# Side-chain requirements of a minibinder against ClpS

The starting design was a 75-residue helical minibinder that lay against ClpS, the ATP-dependent Clp protease adapter protein from Gammaproteobacteria. All structures were predicted, and each mutation's effect was computed from the modelled interface rather than measured.

Target sequence: MAEDRFSTGTLELEEAETKVDRPPLFTVVFFNDDFTPMEFVVYVIQKFFGYDHAKSTEVMLQIHNKGKGYCGAFSQEIAETKSQQINQFSKENEHPLKTDIEELGKD

Starting binder sequence: SEEARRRRRRIERLERGLEFERELAELIEARRRAAEREGGEDAEEELAFLARMQRRSRRFRRRIRRQLRELRAAQ

In silico complex, binder last:
């Protein structure tokens, strides 16, 4: 009977396995604004994510076309750190560029 | 002096920004021509987006040129 409870508990965990299949990943989201120079946005993307010029420019164009653009896939903690560093760097350079994080695979 | 070095760095950043905007304008024009050749509903969306980017680039170029004039006049 106790072994059945462990087995049943295990089965319930298996039914919740979608919750533990893999830890969620997060991306850094850039938001469009009308004041940050486009060259600065490209530079930030290259600096913080290591994308080349062509890819960074494509992301920048997407930010302006769609209102936001996405960089990378990280653990939540790492994505938060990158977002905070980018926002601070932008502030230091007197630009209103903002980022946040968003869980990948969610709407 | 520290202020003179700071002003030179700002001028250099603005000059790089202006060069970036000029290169972007060339990219936008090339994409515009490709979209016009392709046509269709997807091309119309692309052309509208590219027009917005051209207007934004022109605004930034004007702003950069104004700032360069101001910094250079302060020398």
């Amino acid at each position: 009977m106790a072994e059945d409870r462990f087995s049943t508990g295990t089965l319930e965990l298996e039914e919740a396995e979608t919750k533990v299949d893999r830890p969620p990943l997060f991306t850094v989201v850039f938001f469009n604004d009308d004041f940050t120079p486009m060259e600065f946005v490209v530079y930030v993307i290259q600096k913080f994510f290591g994308y080349d010029h062509a890819k960074s420019t494509e992301v920048m164009l997407q930010i302006h076309n769609k209102g936001k653009g996405y960089c990378g896939a990280f653990s939540q903690e790492i994505a938060e750190t990158k977002s905070q560093q980018i926002n601070q760097f932008s502030k230091e350079n007197e630009h209103p560029l903002k980022t946040d994080i968003e869980e990948l695979g969610k709407d | 002096s520290e202020e003179a070095r700071r002003r030179r760095r700002r001028i250099e950043r603005l000059e790089r920004g202006l060069e970036f905007e000029r290169e972007l304008a060339e990219l936008i024009e090339a994409r515009r021509r490709a979209a016009e050749r392709e046509g269709g509903e997807d091309a119309e969306e692309e052309l509208a987006f590219l027009a917005r980017m051209q207007r934004r680039s022109r605004r930034f170029r004007r702003r950069i040129r104004r700032q360069l004039r101001e910094l250079r006049a302060a020398q």

From the binder's first helix, F20 rested against target M38, E39, V42, H53 and M60, while L24 met target M38. From its second helix, F49 covered target L61, H64 and N65, and M53 bridged target M38, L61 and H64. Farther along, binder R56 formed a salt bridge with D34 in a target loop, and binder F60 lay on P37 of that loop. Each step was compared with the baseline, the best design at that point.

## The target helix around H64 and N65

The first step changed R to N at position 52 of the binder's second helix, where arginine had grazed target N65. Predicted binding deteriorated, and the variant could not be placed reliably on the target. Asparagine may have lacked the reach or charge useful at this edge of the interface.

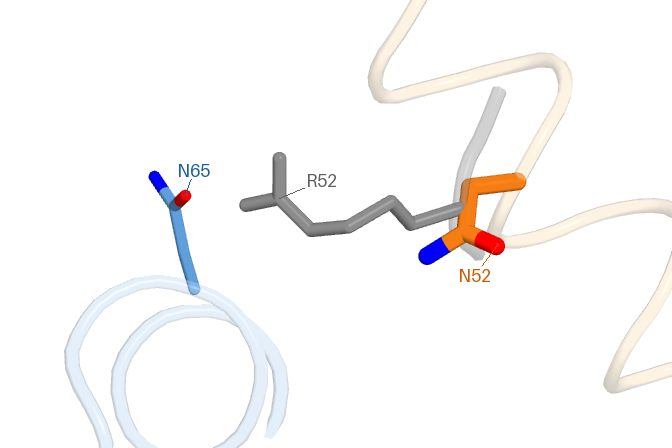
R to N at binder position 52 beside target N65, with the old side chain gray, the new one orange and target residues blue. In every panel, a dashed line is a polar contact in that particular model; the discussion ignores those that don't recur across predictions.

The next mutation, R to H at position 52, altered the same light contact with target N65. Set against the baseline, the variant was computed to be inferior. Its placement was also uncertain. Histidine, like asparagine, is shorter than arginine and largely uncharged, consistent with a preference for length or positive charge. Binder R52 was retained.

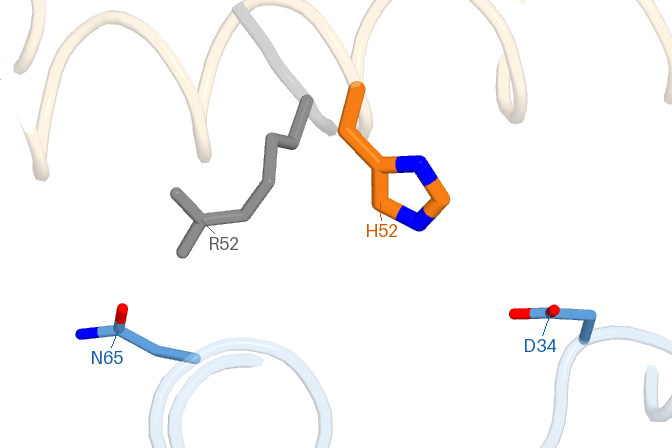
R to H at binder position 52, with target D34 and N65.

One helical turn away, F to R at position 49 replaced the ring covering target L61, H64 and N65. The modelled interaction lost a great deal of strength. No dependable binding geometry emerged, plausibly because a flexible, charged side chain was a poor substitute for a flat, nonpolar surface against leucine and histidine. The mutation was dropped.

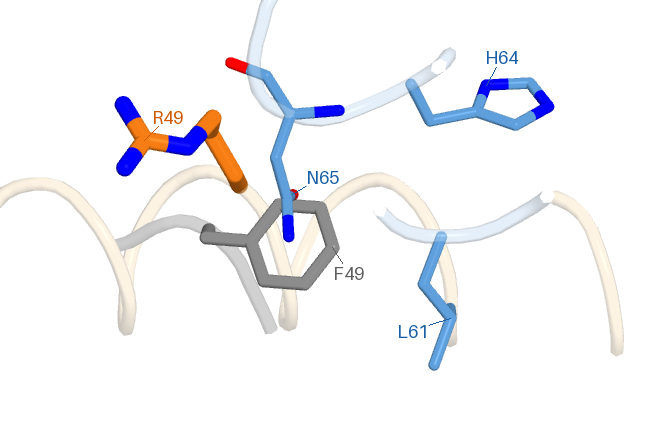
F to R at binder position 49, with target L61, H64 and N65.

## The surface around target M38 and the adjoining loop

On the first helix, F to Y at position 20 added a hydroxyl to the ring lying among target M38, E39, V42, H53 and M60. The prediction indicated that binding probably deteriorated. It left the variant's contacts unresolved, but the hydroxyl may have crowded the site or been buried without a partner. Phenylalanine stayed.

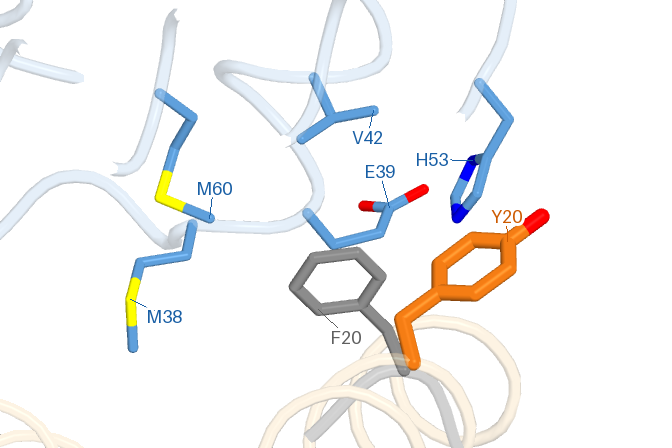
F to Y at binder position 20, overlaid on the earlier design's pose, with target M38, E39, V42, H53 and M60.

On the second helix, S to N at position 57 enlarged a residue that had only brushed target M38. With asparagine present, the binder's hold was expected to stay about the same. The new side chain found no consistent partner, suggesting that neither polar residue contributed much, and serine was kept.

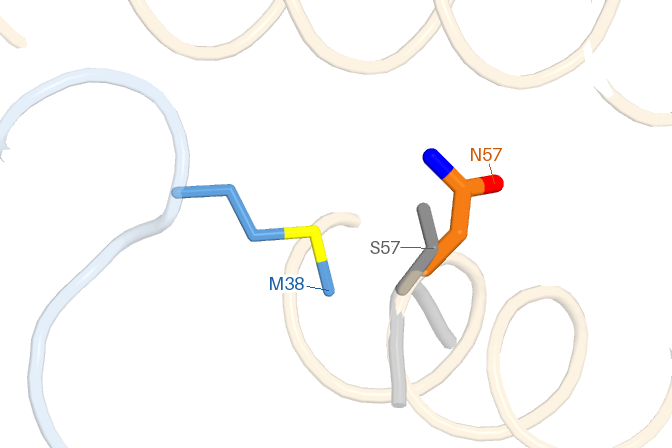
S to N at binder position 57, with target M38.

The following step, F to W at position 60, enlarged the ring resting on target P37. In the model, this appeared to improve binding. Tryptophan extended across target F35, T36 and P37, and binder L24 gained contact with target M60. The broader indole ring probably covered the loop more fully, and the variant became the baseline.

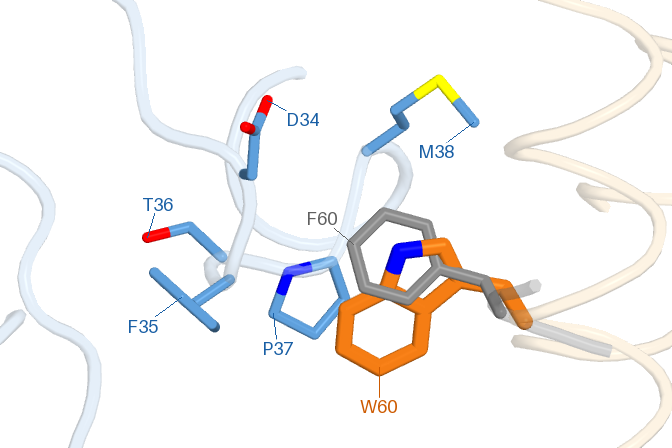
F to W at binder position 60, with target D34, F35, T36, P37 and M38.

The same exchange was then made on the first helix, F to W at position 20, where the baseline's ring contacted target M38, E39, V42 and H53. Predicted binding deteriorated sharply. No trustworthy complex was obtained, although a likely explanation was that this site between target helices had less room than the loop. The mutation was discarded.

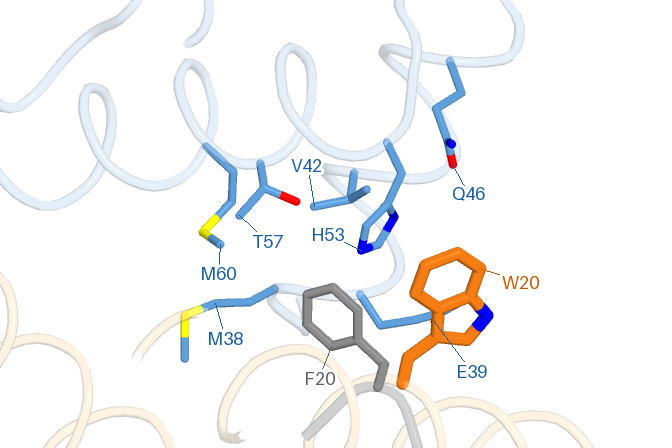
F to W at binder position 20, with target residues including M38, V42, H53 and M60.

Next came R to M at position 56. Besides its salt bridge to target D34, arginine had hydrogen-bonded to the backbone of target D33, D34 and T36 and lain against target D34, M38 and H64. Compared with the baseline, the variant's computed binding was far superior. Methionine gave up the polar bonds but preserved the packing, which suggested that nonpolar contact could suffice here. The contacts alone did not explain so large a gain. Binder M56 was carried forward with W60.

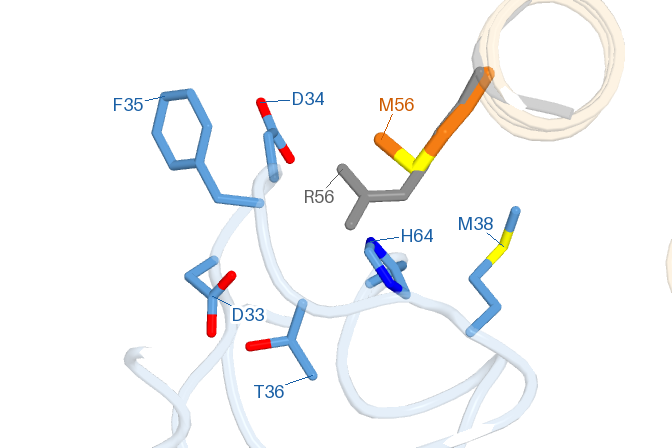
R to M at binder position 56, with target D33, D34, F35, T36, M38 and H64.

On the first helix, E to H at position 21 replaced an acidic residue in marginal contact with target M38. The predicted interaction gained strength. Histidine only skimmed target M38 and E39, but the packing shifted elsewhere: binder F20 regained target M60 and binder W60 regained target T36, while binder L24 lost target M38 and M60. Removing a negative charge near target E39 may have relieved repulsion. Binder H21 joined the baseline.

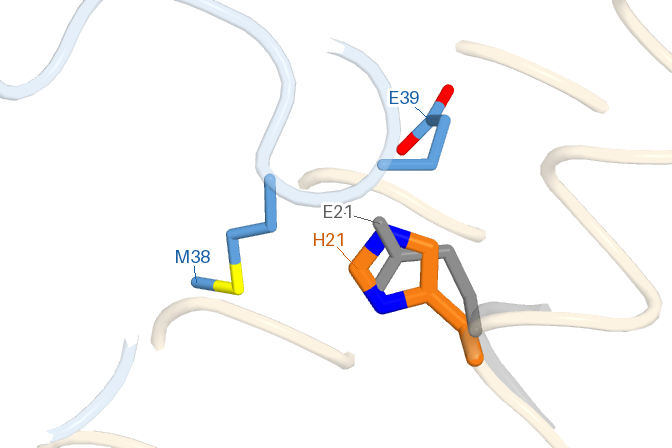
E to H at binder position 21, with target M38 and E39.

## The middle of the binder's second helix

The mutation R to E at position 58 reversed the charge of a residue with no persistent target contact. According to the model, binding probably remained much as before. Glutamate likewise engaged nothing on the target, as expected of a position outside the interface, and the baseline was unchanged.

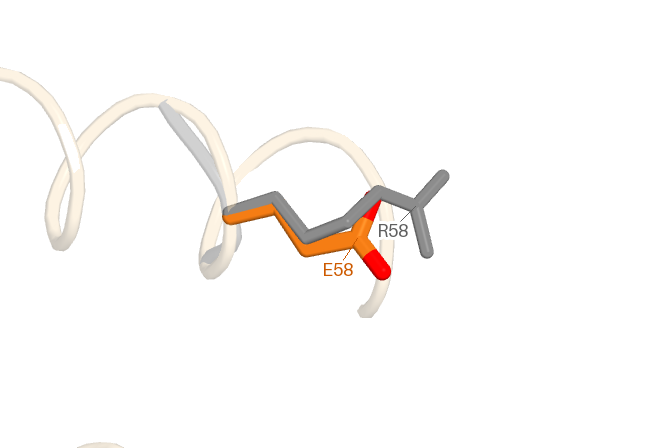
R to E at binder position 58, with no target residue near enough to be drawn.

The next step, M to Y at position 53, altered the side chain spanning target M38, L61 and H64. With tyrosine present, the binder's hold was predicted to loosen greatly. The model settled on no reliable arrangement. A rigid ring with a polar tip may not have fitted a space to which methionine could adapt, and methionine was retained.

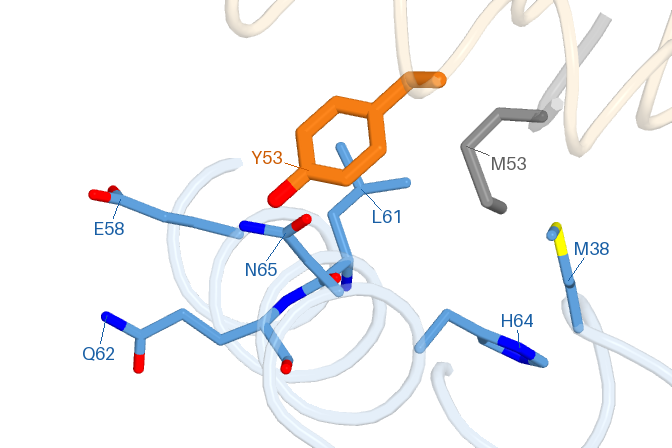
M to Y at binder position 53, with target residues including M38, L61 and H64.

## The binder's first helix opposite target E39

The mutation H to D at position 21 replaced the histidine that lightly touched target M38 and E39. This appeared to impair modelled binding severely. Aspartate made no lasting contact, and target M38 lost binder M53 while gaining binder L24 and W60. Both acidic residues had now fared worse than histidine, supporting the inference of repulsion from target E39. Histidine stayed.

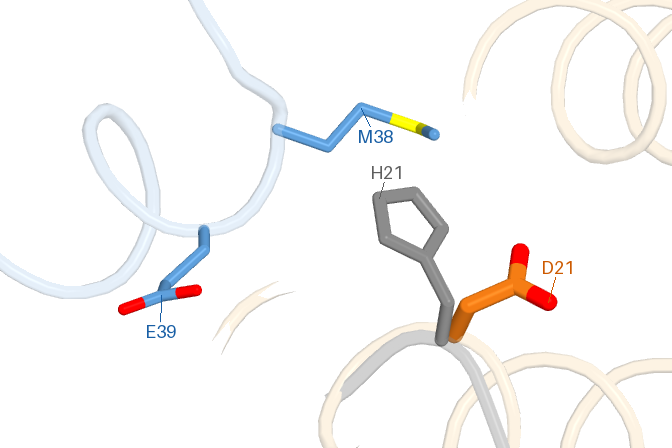
H to D at binder position 21, with target M38 and E39.

Beside it, F to N at position 20 put a small amide in place of the ring contacting target M38, E39, V42, H53 and M60. Computed binding deteriorated markedly, and the binder's location became uncertain. Asparagine was presumably too small and polar for this largely hydrophobic site, and it was not adopted.

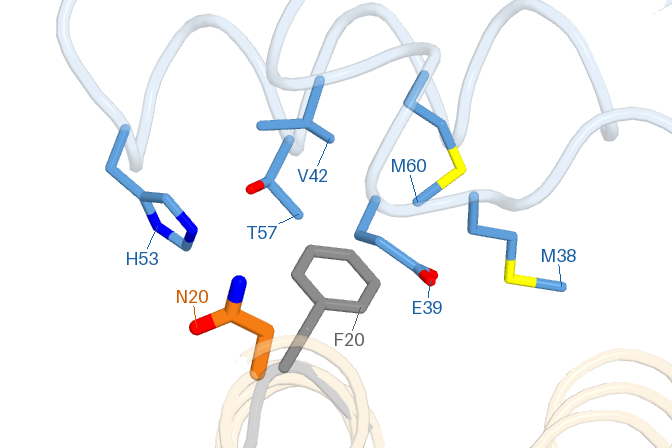
F to N at binder position 20, overlaid on the earlier design's pose, with target residues including M38, V42, H53 and M60.

With F to M at position 20, the same ring and its contacts were exchanged for a flexible, nonpolar chain. Set against the baseline, predicted binding was far inferior. Methionine made only a glancing contact with target T57 and reproduced none of the ring's packing. Hydrophobicity alone therefore seemed insufficient, and phenylalanine remained.

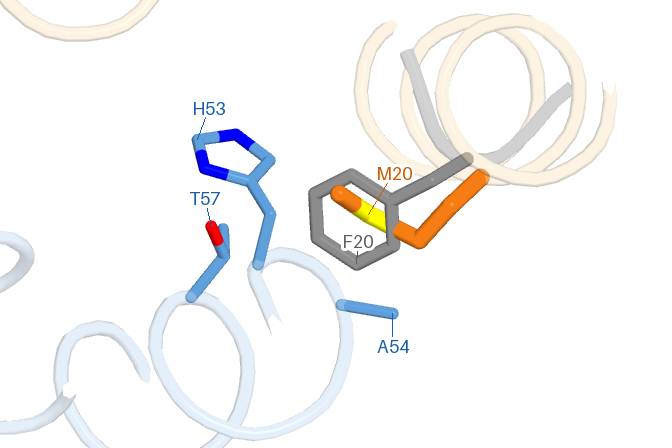
F to M at binder position 20, with the earlier binder overlaid on the variant's pose beside target H53, A54 and T57.

## The binder's second helix opposite target H64

The mutation M to R at position 56 restored the original residue where methionine, by this stage, contacted only target M38. The modelled interaction kept roughly the strength of the baseline. Arginine hydrogen-bonded to target H64 instead of recovering its bonds to the loop. Methionine's earlier advantage thus seemed to depend on context, which now included binder H21. With no clear gain from reverting, methionine was kept.

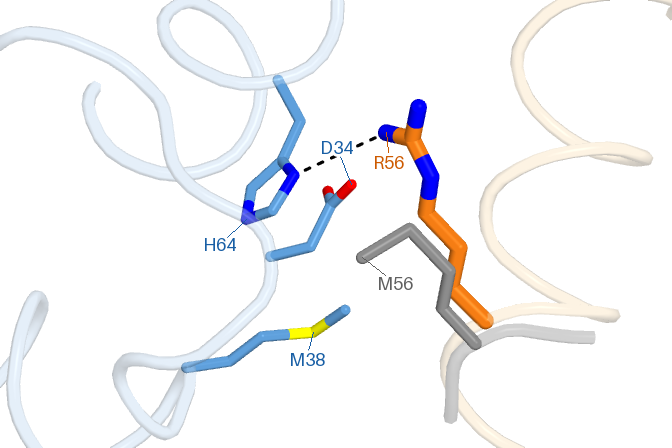
M to R at binder position 56, with target D34, M38 and H64.

The mutation F to Y at position 49 added a hydroxyl to the ring lying over target L61, H64 and N65. The prediction was that binding probably deteriorated by a wide margin. Tyrosine retained only target N65, which also gained a hydrogen bond from binder R52 and contact with binder M53. Binder M53 left target M38, and binder W60 picked up target D34. As with arginine, added polarity may have disfavored packing against target L61 and H64. The mutation was rejected.

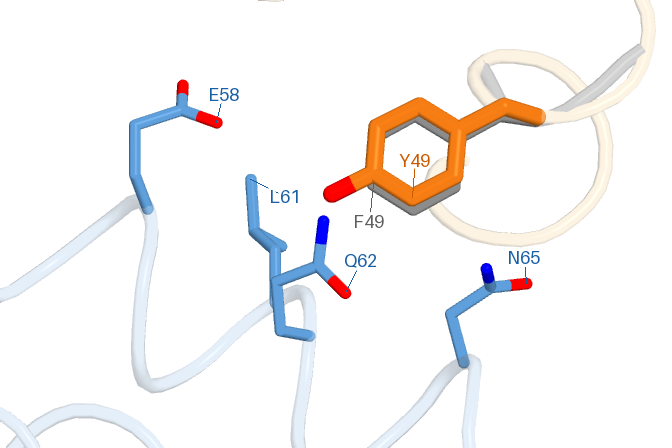
F to Y at binder position 49, with the earlier binder overlaid on the variant's pose beside target E58, L61, Q62 and N65.

## The interface as a whole

The best design combined E to H at position 21, R to M at position 56 and F to W at position 60. It was predicted to bind far better than the starting design, and its interface was modelled with confidence.

Final binder sequence: SEEARRRRRRIERLERGLEFHRELAELIEARRRAAEREGGEDAEEELAFLARMQRMSRRWRRRIRRQLRELRAAQ

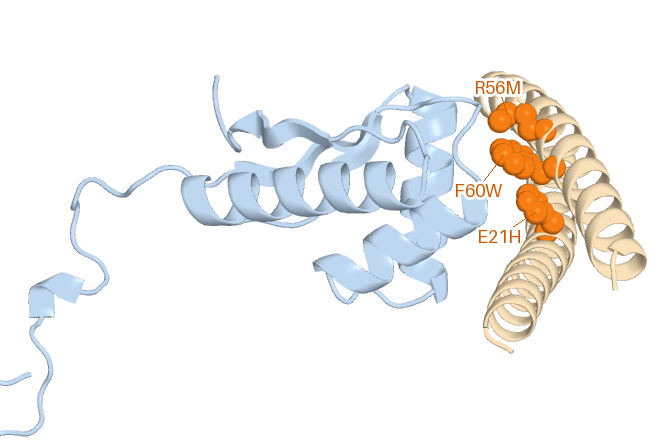
The final complex, with the target pale blue, the binder pale orange and side chains differing from the start as orange spheres.

The predictions favored a largely nonpolar interface carried by binder positions 20, 49, 53 and 60. Phenylalanine suited both position 20, against target M38, V42, H53 and M60, and position 49, over target L61, H64 and N65. Flexible methionine suited position 53, and the larger tryptophan suited position 60, along the target loop from F35 to P37. Around this core, the models preferred histidine at binder position 21 and arginine at 52, which in the final complex hydrogen-bonded to the backbone of target H64. Position 56 accepted either methionine or arginine in the final background. The predictions argued against acidic residues near target E39, shorter polar residues at position 52, tyrosine at 53, added polarity at 49, and departures from phenylalanine's size, shape and nonpolar character at 20.